The target was an M67 family metallopeptidase from Chloroflexota, or possibly one domain of it. The binding site spanned a helix bearing both nonpolar and charged side chains, a second helical stretch, and nearby loops.

Target sequence: MILTREHVREIERHVALHAPLEACGLLAGKNNRVEHVLFVRNQAESPVRFVMDPVEQLRAFDWMDAQRLDLLGIFHSHPAGPETVSPTDIAEAAYPVVHVVCSQTGGVWKLRGFWIENDEAVEIVLRVVE

Starting sequence of the 65-residue minibinder: MKSLLVQFRYNKKKDKLEAKIYYRDDDGDIDSYDADEGEVEELEEYFGVPELLNKKKDHIQARIR

Predicted starting complex, target first:
């Protein structure tokens, strides 16, 4: 999946703003290239779990359809770790898209992408371009 | 085209899968309702998620386009 440095900054700013709670959102675009970062409220209001707000999620999907954009990924944060997908993330993944985990170590955020299938996660390369 | 979003939840007390359906009404507002048992069965088959009764899967969100 391809995203720009600006997209990474938008994601990191959003997740930092909500720490120590988990934050989440959607990655919309075409041909595996992210064009828009869409923020969604975490209905769980939890530092260790996320549930995307259904109303905001449906609004985001309607907007993507109107723009002829595809859902390329879902992101969420782990402010206190772990630096990978949790057992809960793996178990509750429902969309056949890249799952991006934003974790911090020493106040520095990093992004990792995963494919999640049948209780298994495989890390993929996030390609950051200008 | 209409988008629907389904939030599945496993009800441990009843040992049943439940679903809430979110949709855009004719006025452009987003509304929701609880699916009945027949609707839950149809949705489970549509999404191919027979493993939703695994206790590790408390919440699943899925889109119908």
């Amino acid at each position: 999946m391809i995203l720009t440095r600006e997209h990474v900054r938008e994601i990191e700013r959003h997740v930092a703003l909500h720490a120590p709670l988990e934050a989440c959102g959607l990655l919309a675009g075409k041909n595996n290239r992210v064009e828009h970062v869409l923020f969604v409220r975490n209905q769980a209001e939890s530092p260790v779990r996320f549930v995307m707000d259904p109303v905001e999620q449906l609004r985001a999907f309607d907007w993507m359809d109107a723009q002829r954009l595809d859902l390329l990924g879902i992101f969420h944060s782990h402010p206190a770790g772990p630096e990978t997908v949790s057992p809960t993330d793996i178990a509750e993944a429902a969309y056949p898209v890249v799952h991006v985990v934003c974790s911090q170590t020493g106040g520095v955020w990093k992004l990792r992408g995963f494919w999640i299938e049948n209780d298994e996660a495989v890390e993929i390369v996030l390609r950051v371009v200008e | 085209m209409k988008s629907l979003l389904v939030q599945f939840r496993y009800n441990k007390k009843k040992d049943k899968l439940e679903a809430k359906i979110y949709y855009r009404d004719d006025d452009g507002d987003i509304d929701s309702y609880d699916a009945d048992e027949g609707e839950v069965e149809e949705l489970e088959e549509y999404f191919g998620v027979p493993e939703l009764l695994n206790k590790k899967k408390d919440h699943i969100q899925a889109r119908i386009r």

All structures and effects on binding described here were computed, and none was measured.

The starting design, which served as the first lead, faced the target with four strands. Binder L5, Y22 and I30 lay against the helix that includes target P54, V55, L58 and F61, while binder R24 and R63 formed salt bridges with target D62 and D65, respectively. The fourth strand also hydrogen-bonded to target R49, M52, Q57 and E92.

The first candidate combined I60L and A62L in the fourth strand and was predicted to bind better. Binder I60 had only grazed target E92 and A94, and A62 had grazed Y95. Now L60 rested against E92 and L62 against A94, while binder Q61 gained a backbone hydrogen bond to Y95. The leucines probably fitted this surface more closely, though neither was tested alone. This became the current lead.

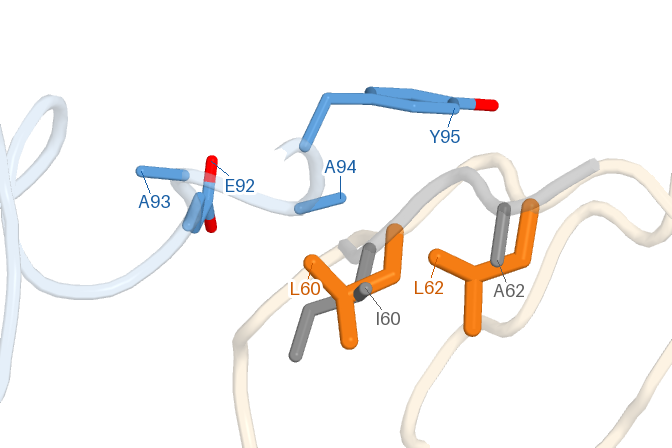
I60L and A62L near target E92, A94 and Y95, with old side chains in gray, new ones in orange and target residues in blue. Only one of the repeated predictions is pictured each time, with dashes for its possible hydrogen bonds; some don't hold up in repeat predictions, and the text doesn't count them.

Y22M, in the second strand, was predicted to impair binding severely. The tyrosine had covered target P54 and V55, but with methionine no reliable complex could be modelled. A flexible chain may be a poor substitute for a broad, rigid ring on this patch. The lead kept Y22.

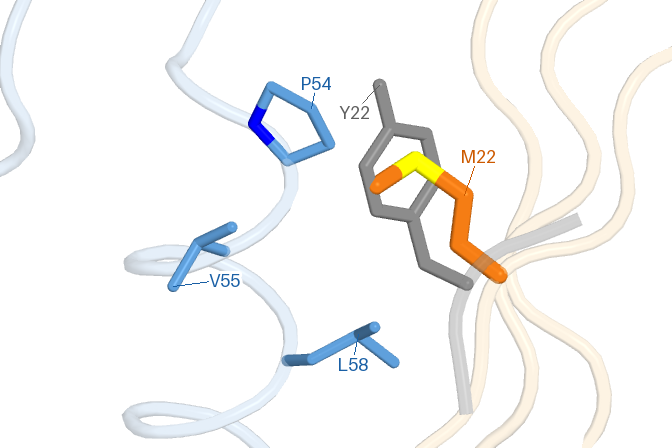
Y22M beside target P54, V55 and L58.

With L5I, in the first strand, predicted affinity was essentially unchanged. Isoleucine retained leucine's contacts with target Q57, L58 and F61 but not P54. Elsewhere, binder R63 gained contact with target Y95, while binder S3 and Q61 each lost a hydrogen bond. Either nonpolar isomer seemed acceptable, and the lead stayed as it was.

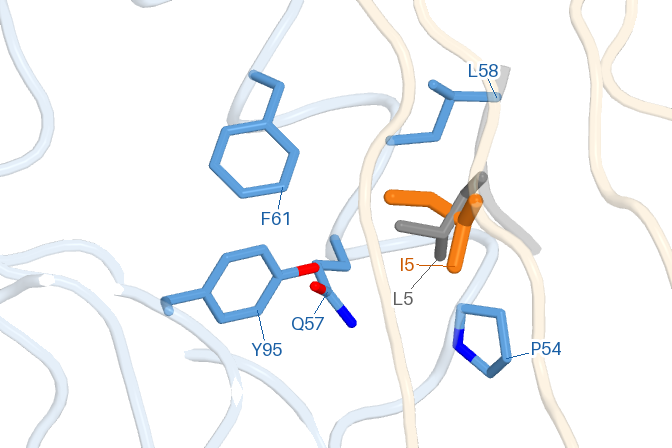
L5I among target P54, Q57, L58 and F61.

H59N, in the fourth strand, was predicted to leave binding about the same. Like histidine, asparagine lay against target V51 and made a backbone hydrogen bond to E92, suggesting that neither contact needed the imidazole ring. The replacement was not adopted.

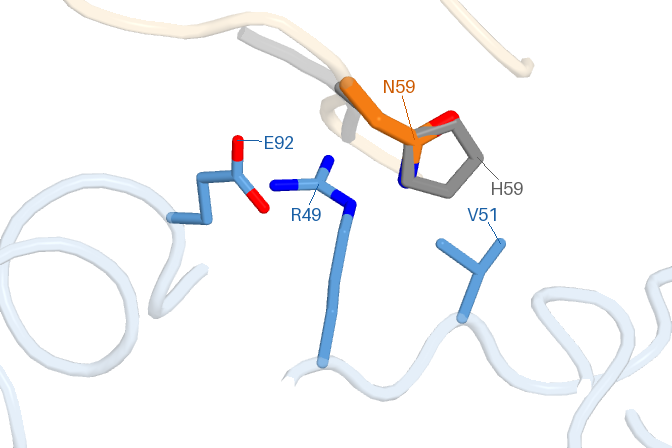
H59N near target R49, V51 and E92.

When Q7Y was paired with E51H, predicted affinity fell sharply. In the first strand, binder position 7 traded a hydrogen bond to target Q43 for contact with V51, and binder H59 lost its backbone bond to target E92. Binder position 51, in the second helix, had no lasting target contact in either form. Losing the polar pairing may have mattered, but the two effects could not be separated. Both replacements were dropped.

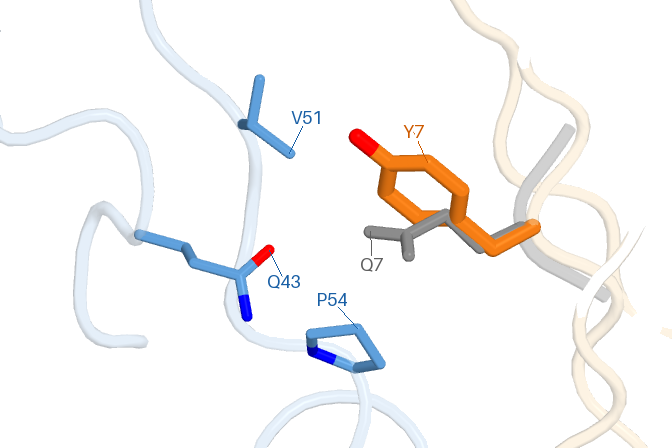
Q7Y near target Q43, V51 and P54.

A candidate carrying Q7M, Y22F and R65Q was predicted to bind worse and was set aside. Binder M7 only brushed target Q43, without the former hydrogen bond. Binder F22 still covered target P54 and V55, but the neutral glutamine at the binder's C-terminus gave up a salt bridge to target D65. The lost polar contacts offered a plausible explanation, although a cost from removing the tyrosine hydroxyl remained possible.

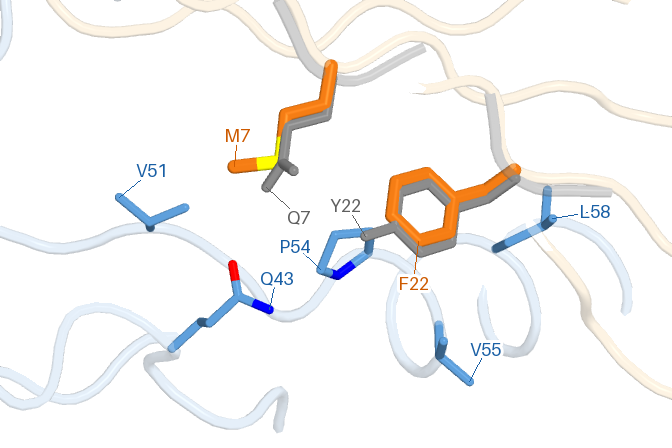
Y22F and Q7M with target Q43, V51, P54 and V55.

Y22L was predicted to diminish binding. Leucine still touched target P54 and V55, but binder R24 now sat near the like-charged target R59, and binder R65 lost its salt bridge. As with methionine, nonpolar character alone seemed insufficient to replace the tyrosine, which stayed.

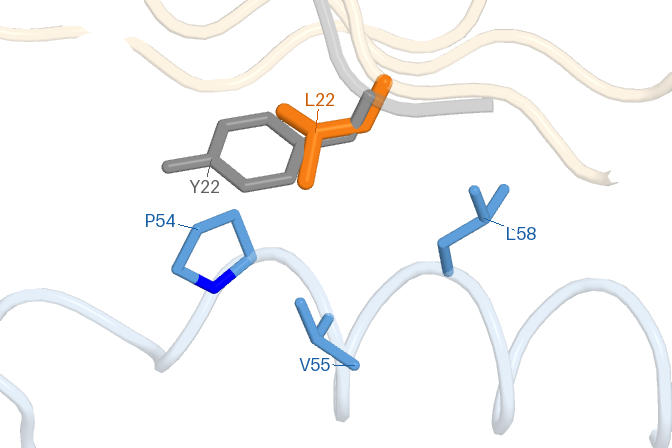
Y22L beside target P54, V55 and L58.

Together, L5V, E51D and R63M were predicted to impair binding. Binder V5 kept leucine's partners, and D51 had no stable contact with the target. In the fourth strand, binder M63 lay against target F61 and Y95 but could not reproduce arginine's salt bridge to D65. That lost charge pair was one possible cause among several. None of the three was retained.

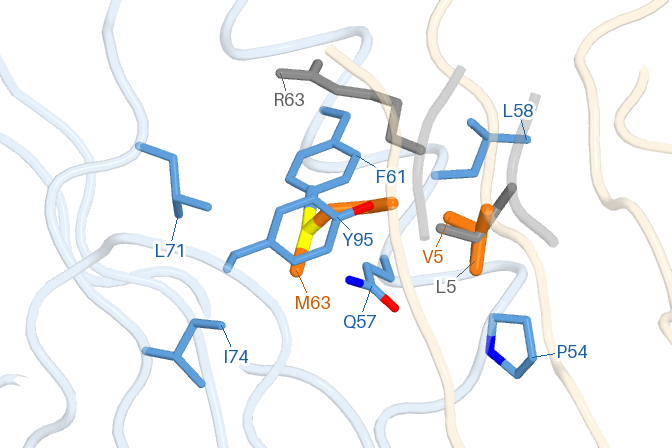
L5V and R63M near target Q57, L58, F61 and Y95.

Predicted affinity fell steeply with Q61W, and no dependable binding pose emerged. This fourth-strand glutamine had hydrogen-bonded to target Q57 and the backbone of M52. Tryptophan is much bulkier and lacks the amide's paired donor and acceptor, so it probably could not replace those bonds. The lead kept glutamine.

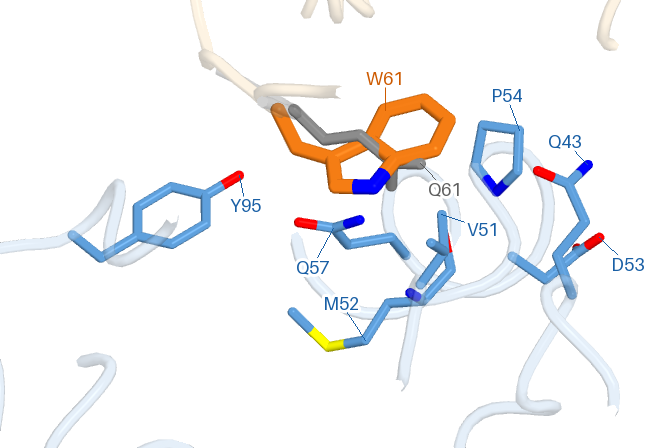
Q61W near target M52, Q57 and Y95.

The combination of L4K, L5I and G38E was predicted to boost binding and became the current lead. Binder position 4, in the first strand, barely reached target L58 before or after, and position 38, in the first helix, had no persistent target contact. Binder I5 again lay against target Q57, L58 and F61, while binder Q61 and R63 gained contact with target M52 and Y95, respectively. Since L5I alone had been neutral, the other replacements may have contributed, but the contacts did not clearly explain the gain.

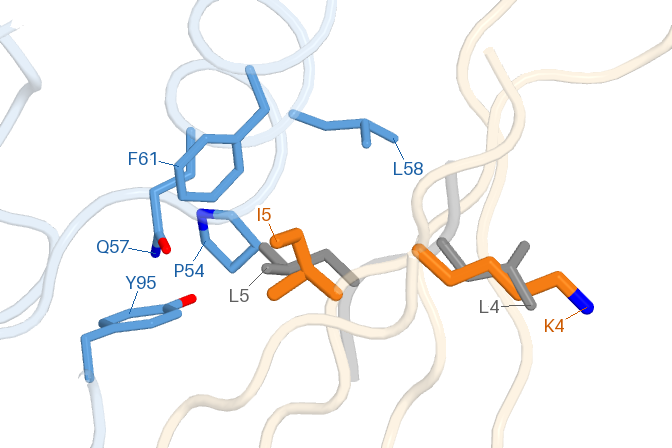
L5I and L4K near target Q57, L58 and F61.

D58H, in the loop before the fourth strand, made little difference to predicted affinity. It removed a negative charge from beside target E92, but also lost a backbone hydrogen bond to that residue, which histidine hardly touched. The two effects may have cancelled, and the lead kept D58.

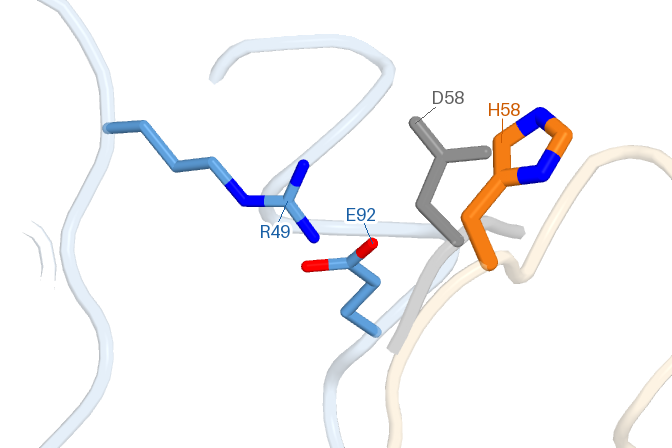
D58H near target R49 and E92.

A candidate with R24N and Q61W was predicted to bind worse and was not pursued. In the second strand, binder N24 made a hydrogen bond to target D62 in place of a salt bridge. This time binder W61 could be modelled, nestled against target M52, Q57, I74 and Y95, but without glutamine's two hydrogen bonds. The added nonpolar contact apparently did not offset the polar losses.

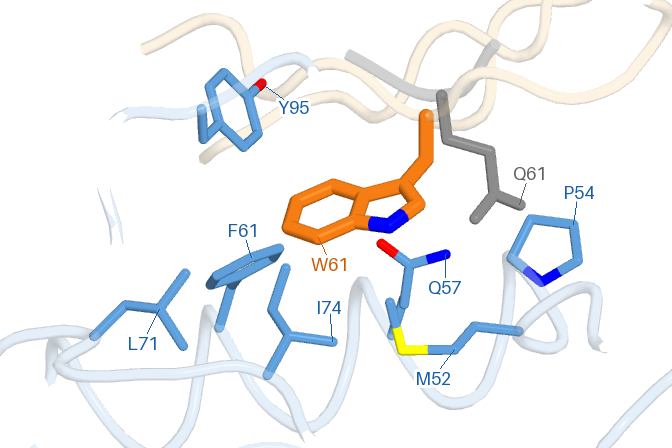
Q61W among target M52, Q57, I74 and Y95.

With R24F alone, predicted affinity rose. Arginine's salt bridge to target D62 gave way to a ring lying against L58 and D62, while binder K2 took over as the aspartate's salt-bridge partner. The design thus seemed to cover more of the nonpolar helix face without sacrificing a charge pair. This became the current lead.

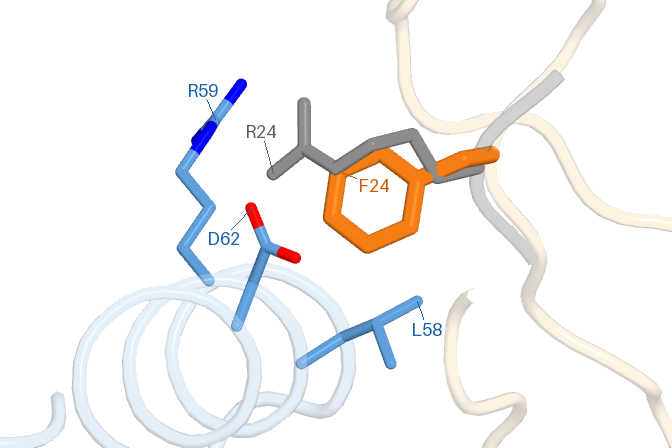
R24F beside target L58, R59 and D62.

I30Q and L62Y together were predicted to diminish binding greatly. In the third strand, binder I30 had rested on target V55, L58 and R59. Glutamine kept V55 and hydrogen-bonded to R59 but lost L58, while binder Y62 contacted target A94 as leucine had. Binder K2 also lost its salt bridge, and Y22 its contact with target V55. A polar group may have disrupted the nonpolar cluster, though L62Y could have shared the blame. Both were discarded.

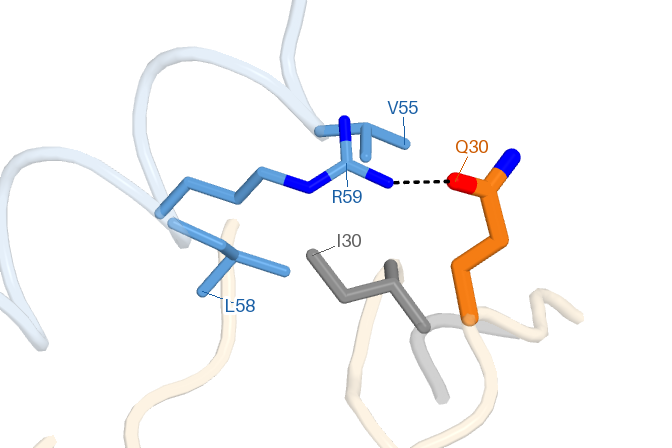
I30Q beside target V55, L58 and R59.

The candidate bearing I5K, Y22A and F24L was predicted to bind far worse, with no credible complex to inspect. The original side chains had jointly covered target P54, V55, L58 and F61. Adding a charge there while removing two rings probably dismantled that cluster, though the individual costs were unknown. The lead was unchanged.

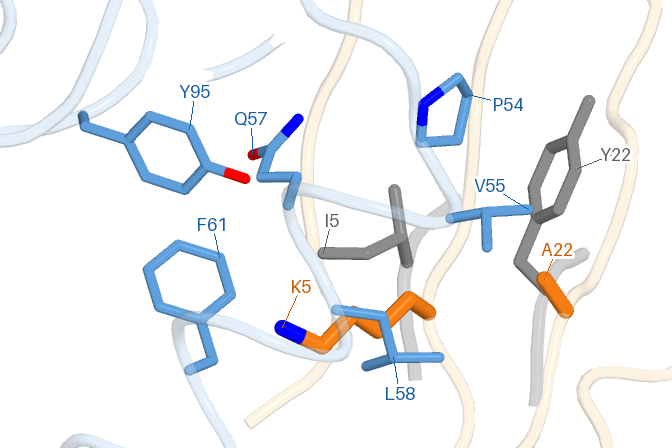
I5K and Y22A, laid onto the earlier design's pose, near target P54, V55, L58 and F61.

S3T, in the N-terminal loop, was predicted to impair binding. Serine had scarcely touched target L58 and D65, whereas threonine pressed against L58 and F61 and hydrogen-bonded to D65. However, binder R63 lost its salt bridge to that aspartate. The new contacts may have displaced a more useful one, and serine stayed.

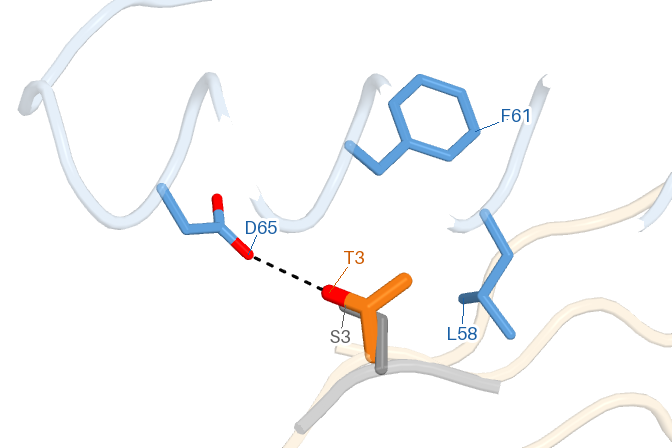
S3T near target L58, F61 and D65.

H59F was predicted to improve binding. Histidine had touched target V51 and made a backbone hydrogen bond to E92, whereas phenylalanine lay against both residues. Binder D58 lost its own backbone bond to E92 but also escaped that residue's like charge, and binder R63 gained a backbone bond to target Y95. Although binder R9 now approached the positive target R49, the nonpolar ring seemed to suit this spot better than histidine or asparagine. The candidate became the current lead.

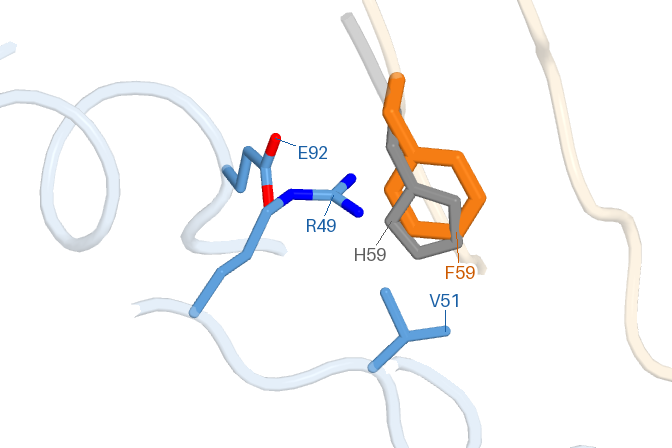
H59F near target R49, V51 and E92.

Combining S3T with the reversion F24R made predicted affinity fall sharply. Binder T3 touched target F61, and binder R24 regained its salt bridge to target D62 at the expense of the ring's contact with L58. Binder K2 and R63 lost their salt bridges, and binder Q61 its hydrogen bond to target Q57. The result agreed with the earlier single replacements at both positions, and the lead stood.

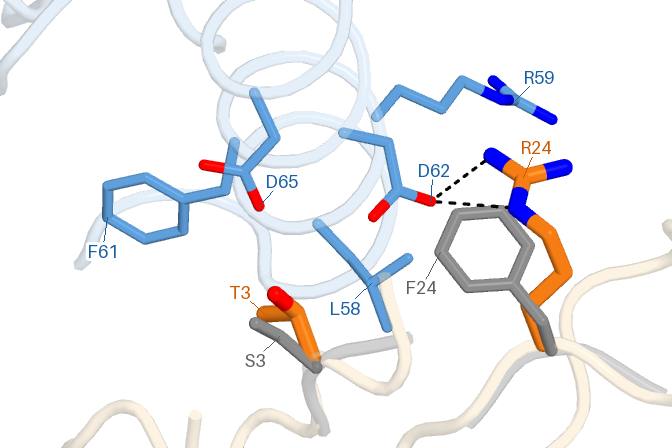
F24R and S3T near target L58, F61, D62 and D65.

S3N with Q61N was predicted to diminish binding, so neither was kept. Binder N3 added a hydrogen bond to target D65, and binder N61 preserved glutamine's bonds while adding a backbone bond to target Y95. Yet binder K57 lost a salt bridge to target D119, and binder F59 lost contact with target E92. The shorter amide may have shifted the fourth strand, but its effect was not isolated.

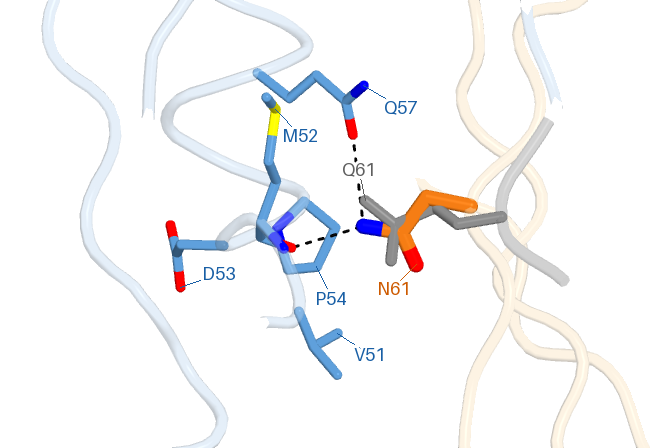
Q61N near target M52 and Q57.

The best design overall was therefore the lead established by H59F, which also carried L4K, L5I, R24F, G38E, I60L and A62L. It had a confidently modelled interface and was predicted to bind far better than the starting design.

Final sequence: MKSKIVQFRYNKKKDKLEAKIYYFDDDGDIDSYDADEEEVEELEEYFGVPELLNKKKDFLQLRIR

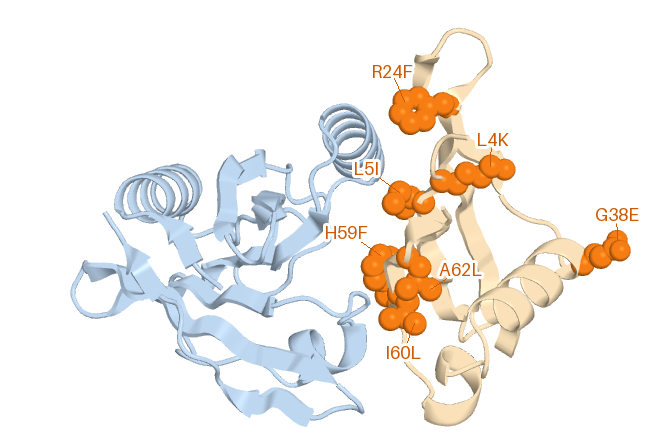
The final complex, with the target in pale blue, the binder in pale orange and side chains that differ from the start as orange spheres.

For this target, the predictions favored a nonpolar cover over the helix bearing P54, V55, L58 and F61. On the binder, that meant leucine or isoleucine at position 5, tyrosine at 22, phenylalanine at 24 and isoleucine at 30. Along the fourth strand, they favored phenylalanine at 59 against target V51 and E92, and leucines at 60 and 62, tested as a pair, against target E92 and A94.

The favored polar contacts joined binder Q61 to target M52 and Q57, binder Q7 to target Q43, and binder K2, K57 and R63 to target D62, D119 and D65, respectively, although most were not tested in isolation. The predictions argued against nonaromatic residues at binder position 22, tryptophan at 61 and larger side chains at 3, and more tentatively against polar or charged groups at 5 and 30. New contacts were a poor guide by themselves, since several candidates gained them while losing others and were predicted to bind worse.